Student: How does an antibody grip a surface where oily side chains lie among acidic ones? This site on Lsm5, an LSM complex subunit from Schizosaccharomyces pombe, mixes both.

The target sequence: MSMTILPLELIDKCIGSNLWVIMKSEREFAGTLVGFDDYVNIVLKDVTEYDTVTGVTEKHSEMLLNGNGMCMLIPGGKPE

The starting antibody Fv: VH: QVQLQESGPGLVKPSETLSLTCTVSGFRIDLDDFHWVRQAPGKGLEWLGVIYIDGDTDYNTPFTSRLTISVDTSKNQFSLKLSSVTAADTAVYYCARFHITGDVHWGQGTLVTVSS VL: EIVLTQSPDFQSVTPKEKVTITCRASQSVWSKLHWYQQKPDQSPKLLIKHGRILASGIPSRFSGSGSGTDFTLTINSLEAEDAATYYCQQLKDRPHTFGQGTKLEIK

Modelled complex:
């Protein structure tokens, strides 16, 4: 198994908490972390999606984010 | 609305191969990992193994030489074969899904008795 | 292999009392631990996921706490229907082992 040992433990500590996800693209997501796998694919609930170019937002009840597209995972959610 | 149902013979002779199938409905089996767990009468739960989305498998150590888990995506089924069975393999066999969100689905379980 | 040791193995309890069941892992499982309830001739039923999160449809008298190696399942104000066997399961490493079980009976 290919492992990202220390980063995965940090993500595990965030289960049930708000997470701010910055994608490699022009998208950001804020939501509650409900699960993840060894490849840092994550499931969020109660999600706000931000288009950082246009400022448009969209709500999703639940979504899966692919780990390959992520740049940063920030515990605590997106600041106001 | 994910449902799992085990099927197969309830009686298997010693030294033969135990063969079970799990039929999955309400969910495509090529979209998650699927597991087998068993429980001997009056005993606890024992994890047997998993088949992953990509078709790779992992087996619990005592079973690595005897256990095969396979998938048939066209029938939305996955299967268990346990060779060279003895009375110690008598158990209720469950198929299960353990999703990364923590959601869990179990089959009803099927009793397999190993007896002459 | 990660060994999960539950305590107690068996407990006879009075309705409305608080019940505490523990699960100790031989090495850290982070929060990747689930609690199940199993009644005779039934499949295990998920109670608590990720050590502390109440599963959908489970009464709030059930709660879970802990992370790493020490986990606790609590039943506040036990009801007669809670007579069952309880198992912990870790999903940190394969094999995804279970605890030996804790049987609760009603006095």
């Amino acid at each position: 198994m290919s492992m990202t040992i220390l980063p995965l433990e940090l993500i595990d500590k965030c289960i049930g908490s708000n997470l701010w996800v910055i994608m490699k693209s022009e998208r950001e997501f804020a939501g509650t972390l409900v699960g993840f796998d060894d490849y840092v694919n994550i499931v969020l609930k109660d999600v706000t999606e931000y288009d950082t170019v246009t400022g448009v937002t969209e709500k999703h009840s639940e979504m899966l984010l692919n780990g390959n597209g992520m740049c940063m995972l920030i515990p605590g959610g997106k600041p106001e | 609305q994910v449902q799992l149902q085990e099927s197969g013979p309830g009686l298997v002779k010693p030294s033969e191969t135990l063969s079970l199938t799990c039929t999955v409905s309400g969910f495509r089996i090529d979209l998650d990992d699927f597991h087998w767990v068993r429980q001997a009468p009056g005993k606890g739960l024992e994890w047997l193994g998993v088949i992953y989305i990509d078709g790779d498998t992992d087996y619990n150590t005592p079973f690595t030489s005897r256990l095969t888990i396979s998938v048939d995506t066209s029938k939305n089924q996955f299967s268990l074969k346990l060779s060279s069975v003895t009375a110690a393999d008598t158990a209720v066999y469950y198929c299960a899904r353990f999703h990364i969100t923590g959601d869990v689905h179990w089959g009803q379980g099927t009793l397999v008795t190993v007896s002459s | 292999e990660i060994v999960l040791t539950q305590s107690p193995d068996f407990q006879s309890v009075t309705p409305k009392e608080k019940v505490t069941i523990t699960c100790r892992a031989s090495q850290s499982v982070w929060s990747k631990l689930h609690w199940y309830q199993q009644k005779p001739d039934q499949s295990p039923k998920l109670l608590i996921k990720h050590g502390r999160i109440l599963a959908s449809g489970i009464p709030s008298r059930f709660s879970g706490s802990g992370s790493g190696t020490d986990f606790t399942l609590t039943i506040n104000s036990l009801e007669a229907e809670d007579a069952a066997t309880y198992y912990c399961q870790q999903l940190k490493d394969r094999p995804h082992t279970f605890g030996q079980g804790t049987k609760l009976e009603i006095k």

Tutor: It has to cover nonpolar patches without stranding charges away from water or hydrogen-bond partners. All structures and outcomes here are computed rather than measured. H: and L: mark the binder's heavy and light chains, target residues have no prefix, and numbering is sequential along each chain.

Student: The first step pairs H:R28M with H:I29D. Neither original residue has a steady target contact. What happens?

Tutor: Computed binding goes up, and both changes enter the running best. Neither new residue engages the target, but H:L31 now rests against L64, suggesting that their loop, CDR-H1, settles differently.

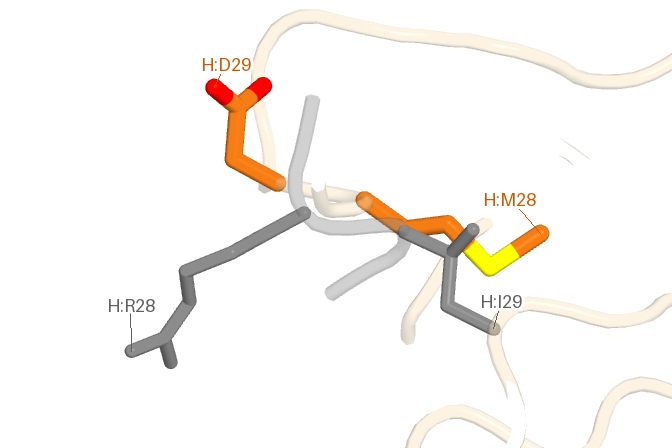
H:R28M and H:I29D, with old side chains gray and new ones orange; target residues, blue in close-ups, are too distant to appear. Here and below, any dashes link polar atoms that lie close in one sampled model; the description keeps to bonds found in a majority of the models.

Student: H:I100 in CDR-H3 lies against F36, D37, N41 and V43. What about H:I100L?

Tutor: Predicted binding holds level, so isoleucine stays. Leucine keeps only F36 and D37, and H:L31 leaves L64, so the lost contacts may be dispensable.

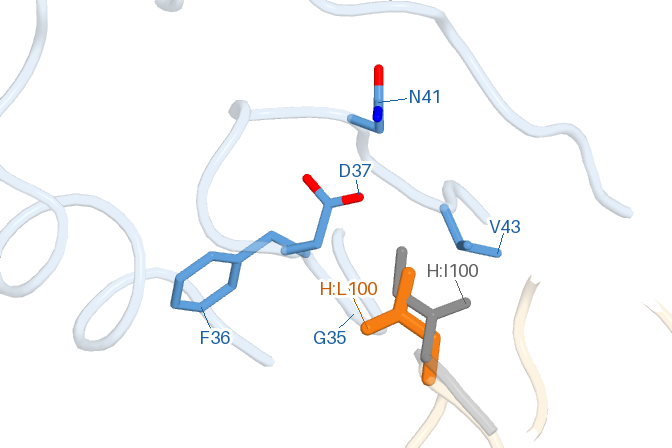
H:I100L beside G35, F36, D37, N41 and V43.

Student: And H:Y52K, where the CDR-H2 tyrosine has no lasting target contact?

Tutor: It is predicted to strengthen binding and is kept. Lysine makes no steady contact either. Its positive charge might favor this acidic site from a distance.

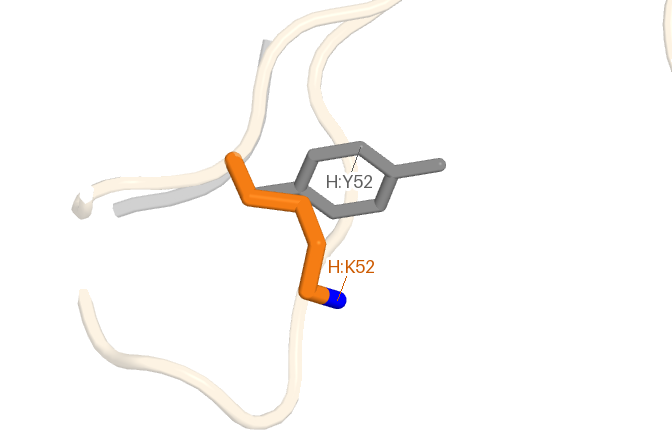
H:Y52K, with no target residue nearby.

Student: Next come H:M28R and, in CDR-L3, L:R94Y, both at positions off the interface.

Tutor: Computed binding is about the same, and neither is adopted. The new side chains also find no steady partner.

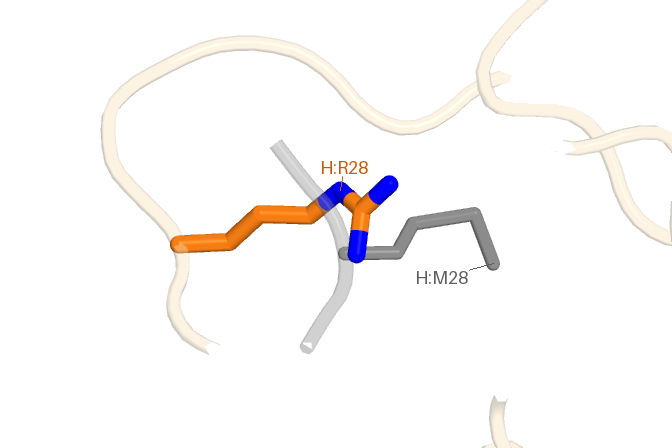
H:M28R, with the old binder overlaid on the new pose and no target residue nearby.

Student: L:R52 in CDR-L2 hydrogen-bonds to the backbone of I15. How does L:R52K fare?

Tutor: The prediction hardly moves, so arginine remains. Lysine makes the same bond, suggesting that either donor serves here.

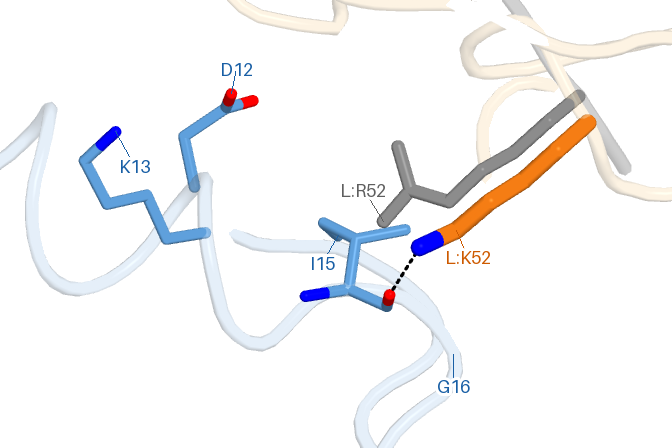
L:R52K near D12, K13, I15 and G16.

Student: Its neighbor L:I53 leans on I15. What does L:I53F do?

Tutor: Computed binding goes up slightly, and phenylalanine joins the running best. The ring covers both I15 and G16, plausibly because glycine leaves the backbone accessible to a broad, flat side chain.

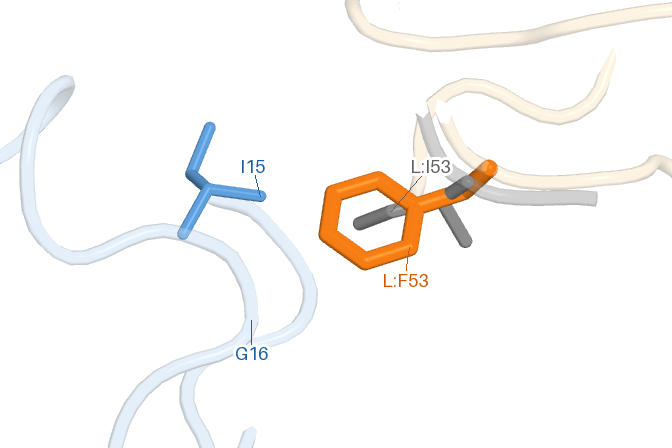
L:I53F beside I15 and G16.

Student: Now L:K32M with L:F53K. The CDR-L1 lysine touches F36, and the ring covers I15 and G16.

Tutor: Computed binding goes down sharply, and the pair is discarded. No reliable binding arrangement emerges, so I cannot describe new contacts or divide the blame.

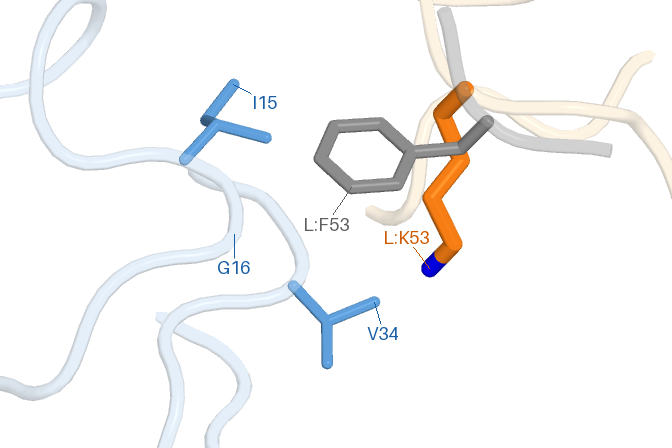
L:F53K with I15, G16 and V34.

Student: What if that lysine against F36 changes alone, as L:K32R?

Tutor: Predicted binding is essentially unchanged, and lysine stays. Arginine keeps F36 and adds a salt bridge to D38, while H:I100 loses V43. The bridge may only repay the cost of stripping water from its charges.

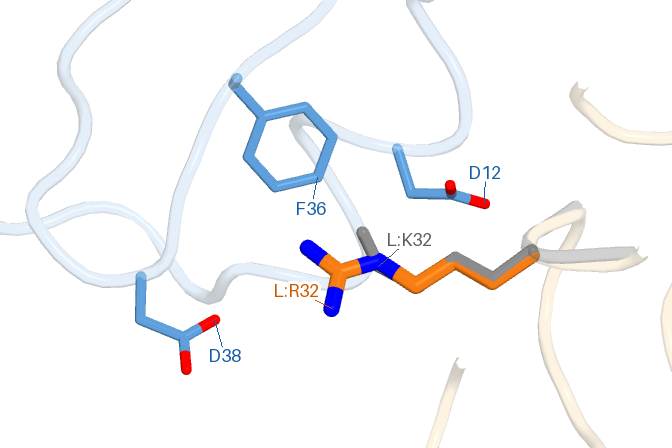
L:K32R with D12, F36 and D38.

Student: H:I53 in CDR-H2 has no steady target partner. What follows from H:I53V?

Tutor: There is no real shift in computed binding, so it is not kept. L:W30 gains a hydrogen bond to E9 and H:I100 loses V43, which may offset each other.

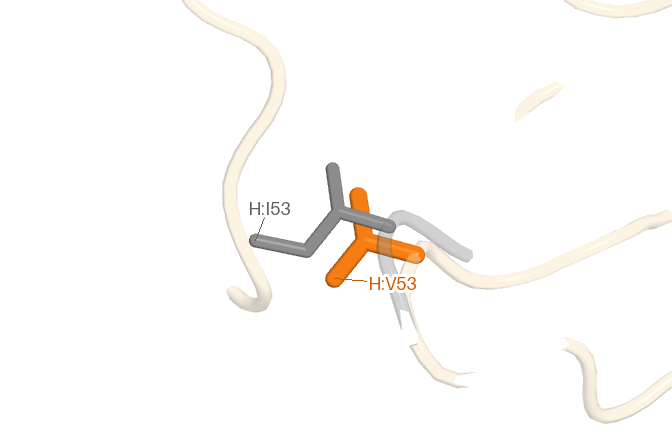
H:I53V, with no target residue in range.

Student: L:W30 in CDR-L1 spreads over L6, L8, E9 and D12. How about L:W30M?

Tutor: That is predicted to weaken binding, so tryptophan remains. Methionine retains E9 and D12 but misses both leucines, and H:T101 loses V34. The wide indole probably covers this partly oily, largely helical patch better than a thin chain can.

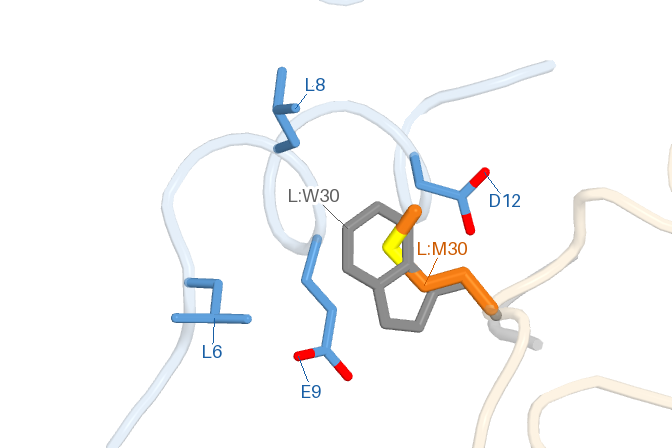
L:W30M beside L6, L8, E9 and D12.

Student: H:L31 touches L64, and L:K32 touches F36. What do H:L31F and L:K32L do together?

Tutor: They leave computed binding about level, and neither is carried forward. Phenylalanine reaches N41 as well as L64, leucine meets D12 instead of F36, and H:I100 trades V43 for L64. A gain from one change could conceal a loss from the other.

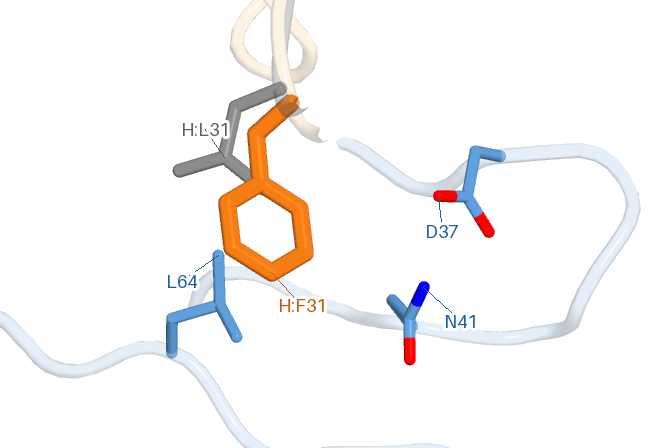
H:L31F with D37, N41 and L64.

Student: Next is H:K52N with L:R52K. The heavy-chain lysine has no steady contact, while the arginine bonds to the I15 backbone.

Tutor: Computed binding goes down, and both are dropped. Neither new residue holds the target, so that backbone bond is gone. Since L:R52K alone is neutral in an earlier design, I suspect the loss of H:K52, though the combination may matter.

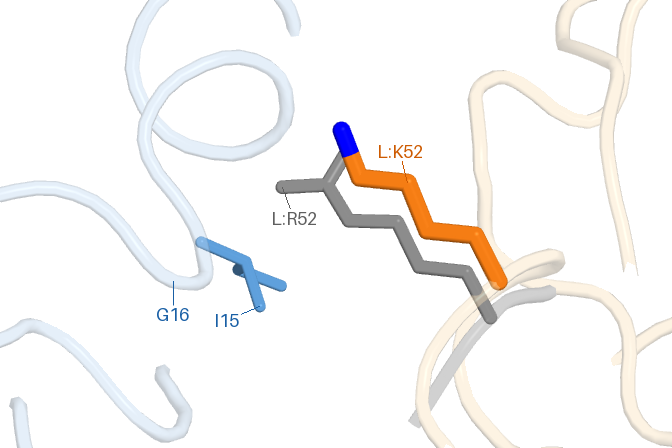
L:R52K near I15 and G16.

Student: Back at the lysine that lies on F36, what does L:K32V give?

Tutor: The change is predicted to weaken binding and is set aside. Valine only grazes D12. It is probably too short to reach F36 as lysine's long hydrocarbon stem does.

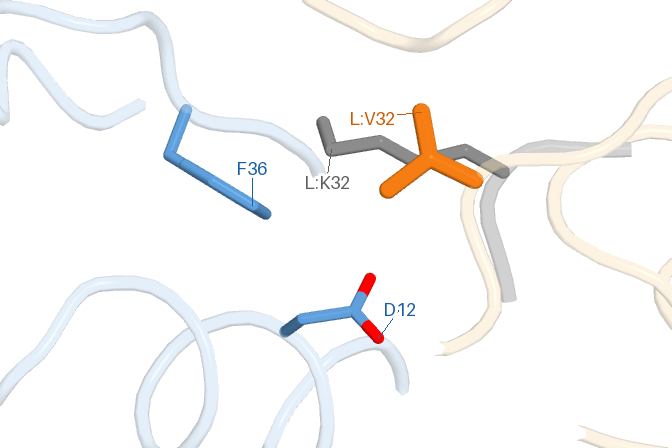
L:K32V with D12 and F36.

Student: Suppose L:F53I replaces the ring over I15 and G16, while L:D93E alters a CDR-L3 residue with no steady contact.

Tutor: Predicted binding is much the same, and the running best stands. Isoleucine just brushes I15 and G16, and glutamate finds no partner. L:R52 loses its backbone bond and H:I100 loses V43, perhaps balanced by a new hydrogen bond from L:W30 to E9.

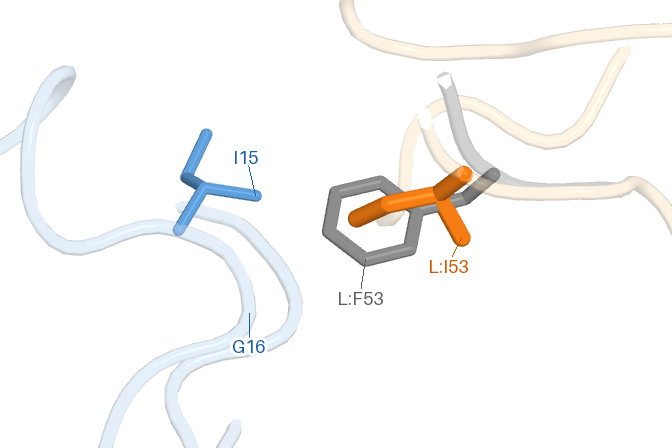
L:F53I beside I15 and G16.

Student: And the same ring replacement, L:F53I, paired with H:M28R away from the interface?

Tutor: Computed binding again holds steady, and neither is adopted. Isoleucine skims I15, and arginine stays off the target. This suggests that neither the ring nor the methionine is essential.

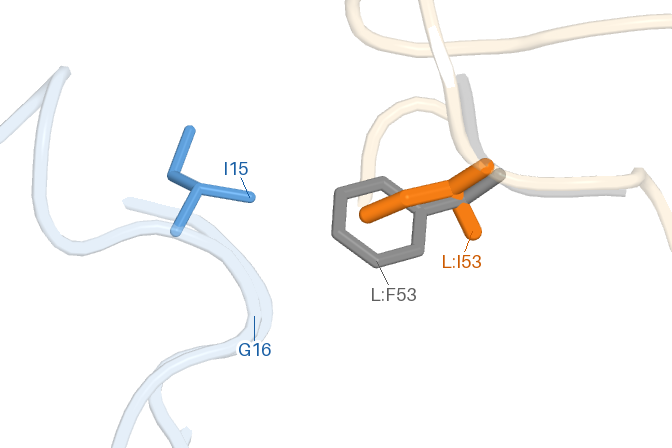
L:F53I with I15 and G16.

Student: What about H:I100P with L:S31H? The isoleucine covers F36, D37, N41 and V43, and the CDR-L1 serine hydrogen-bonds to D12 through both backbone and side chain.

Tutor: The pair is predicted to weaken binding and is rejected. Histidine keeps those bonds, adds one to the backbone of D12, and presses against D12 and I15. L:W30 reaches F36, L:K32 bonds to the F36 backbone, and L:K49 forms a salt bridge with E62. However, proline loses F36 and N41 and only grazes D37, V43 and L64, while H:L31 loses L64, H:T101 loses V34 and L:H50 loses I15. The lost nonpolar packing seems to outweigh the gains, though neither change is tested alone.

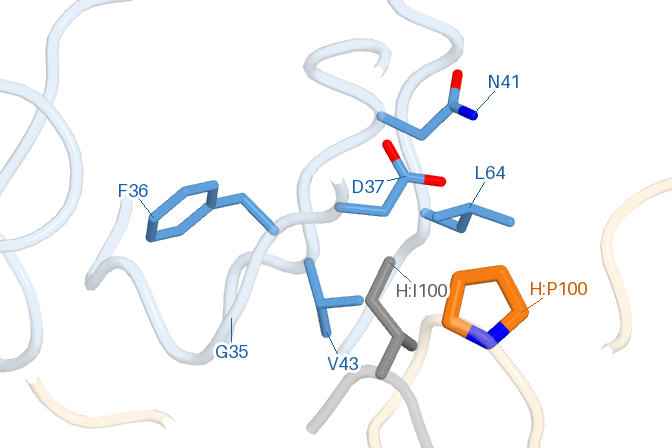
H:I100P among G35, F36, D37, N41, V43 and L64.

Student: Then L:W30H with L:K32M, replacing the tryptophan over L6, L8, E9 and D12 and the lysine on F36?

Tutor: Computed binding goes down steeply, so both are left behind. The modelled complex is too uncertain for reading contacts. Both large drops share L:K32M, which makes it suspect, but each also removes an aromatic contact residue.

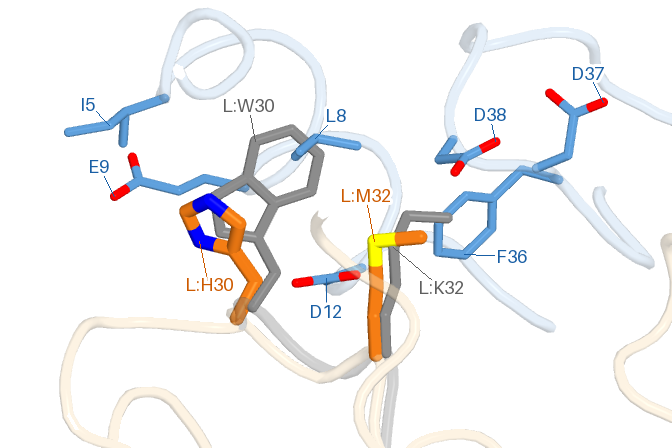
L:W30H and L:K32M, with the old binder overlaid on the new pose, near I5, L8, E9, D12, F36, D37 and D38.

Student: H:D33 in CDR-H1 has no lasting target contact. What does H:D33S do?

Tutor: It makes little difference to predicted binding, so aspartate stays. Serine has no steady contact either, and removing a negative charge apparently does not help everywhere.

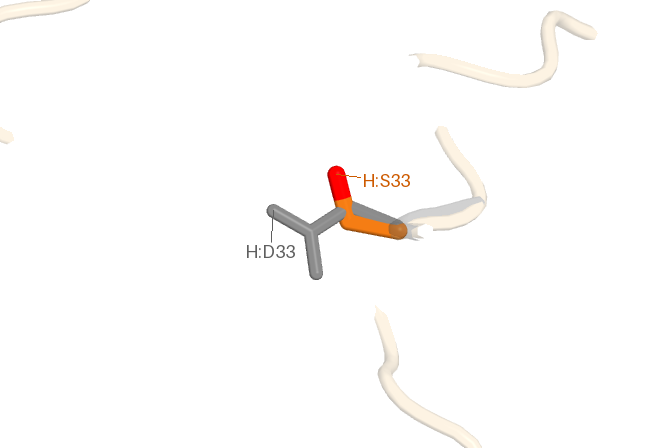
H:D33S, with no target residue close by.

Student: Which design comes out best overall?

Tutor: The one carrying H:R28M, H:I29D, H:Y52K and L:I53F. Its computed binding is far stronger than the start's, with moderate confidence in the predicted interface.

Its sequence: VH: QVQLQESGPGLVKPSETLSLTCTVSGFMDDLDDFHWVRQAPGKGLEWLGVIKIDGDTDYNTPFTSRLTISVDTSKNQFSLKLSSVTAADTAVYYCARFHITGDVHWGQGTLVTVSS VL: EIVLTQSPDFQSVTPKEKVTITCRASQSVWSKLHWYQQKPDQSPKLLIKHGRFLASGIPSRFSGSGSGTDFTLTINSLEAEDAATYYCQQLKDRPHTFGQGTKLEIK

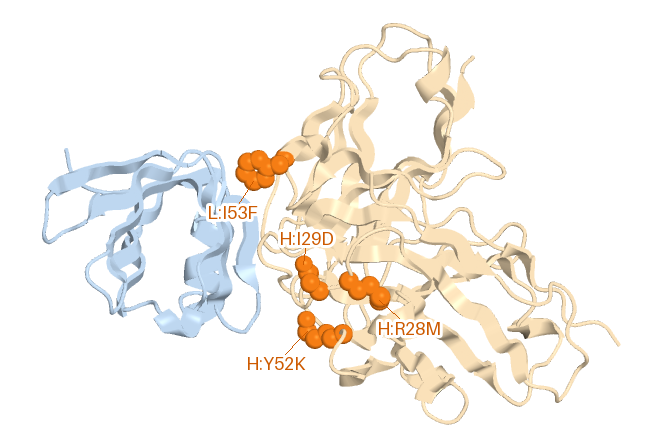
The final complex, with the target pale blue, the binder pale orange and side chains that differ from the start as orange spheres.

Student: So what does this target want from a binder?

Tutor: The predictions favor broad nonpolar coverage with well-placed hydrogen bonds. At the helix, that means a large aromatic at L:W30 over L6, L8, E9 and D12, with L:S31 bonding to D12. F36 suits a long, positively charged side chain at L:K32, either lysine or arginine. Across the strands, the models favor a branched hydrophobic residue at H:I100, flanked by H:T101 on V34 and V43 and H:L31 on L64. Around I15, they place L:H50, a hydrogen-bond donor at L:R52 and a hydrophobic residue at L:F53, where a ring has at most a slight edge.

Away from direct contact, they favor H:K52 and the H:M28 and H:D29 pair, although the methionine appears replaceable. They disfavor shrinking L:W30, putting valine at L:K32, and the combinations containing L:K32M or H:I100P. Extra polar contacts do not reliably raise computed binding when nonpolar packing is lost along the way.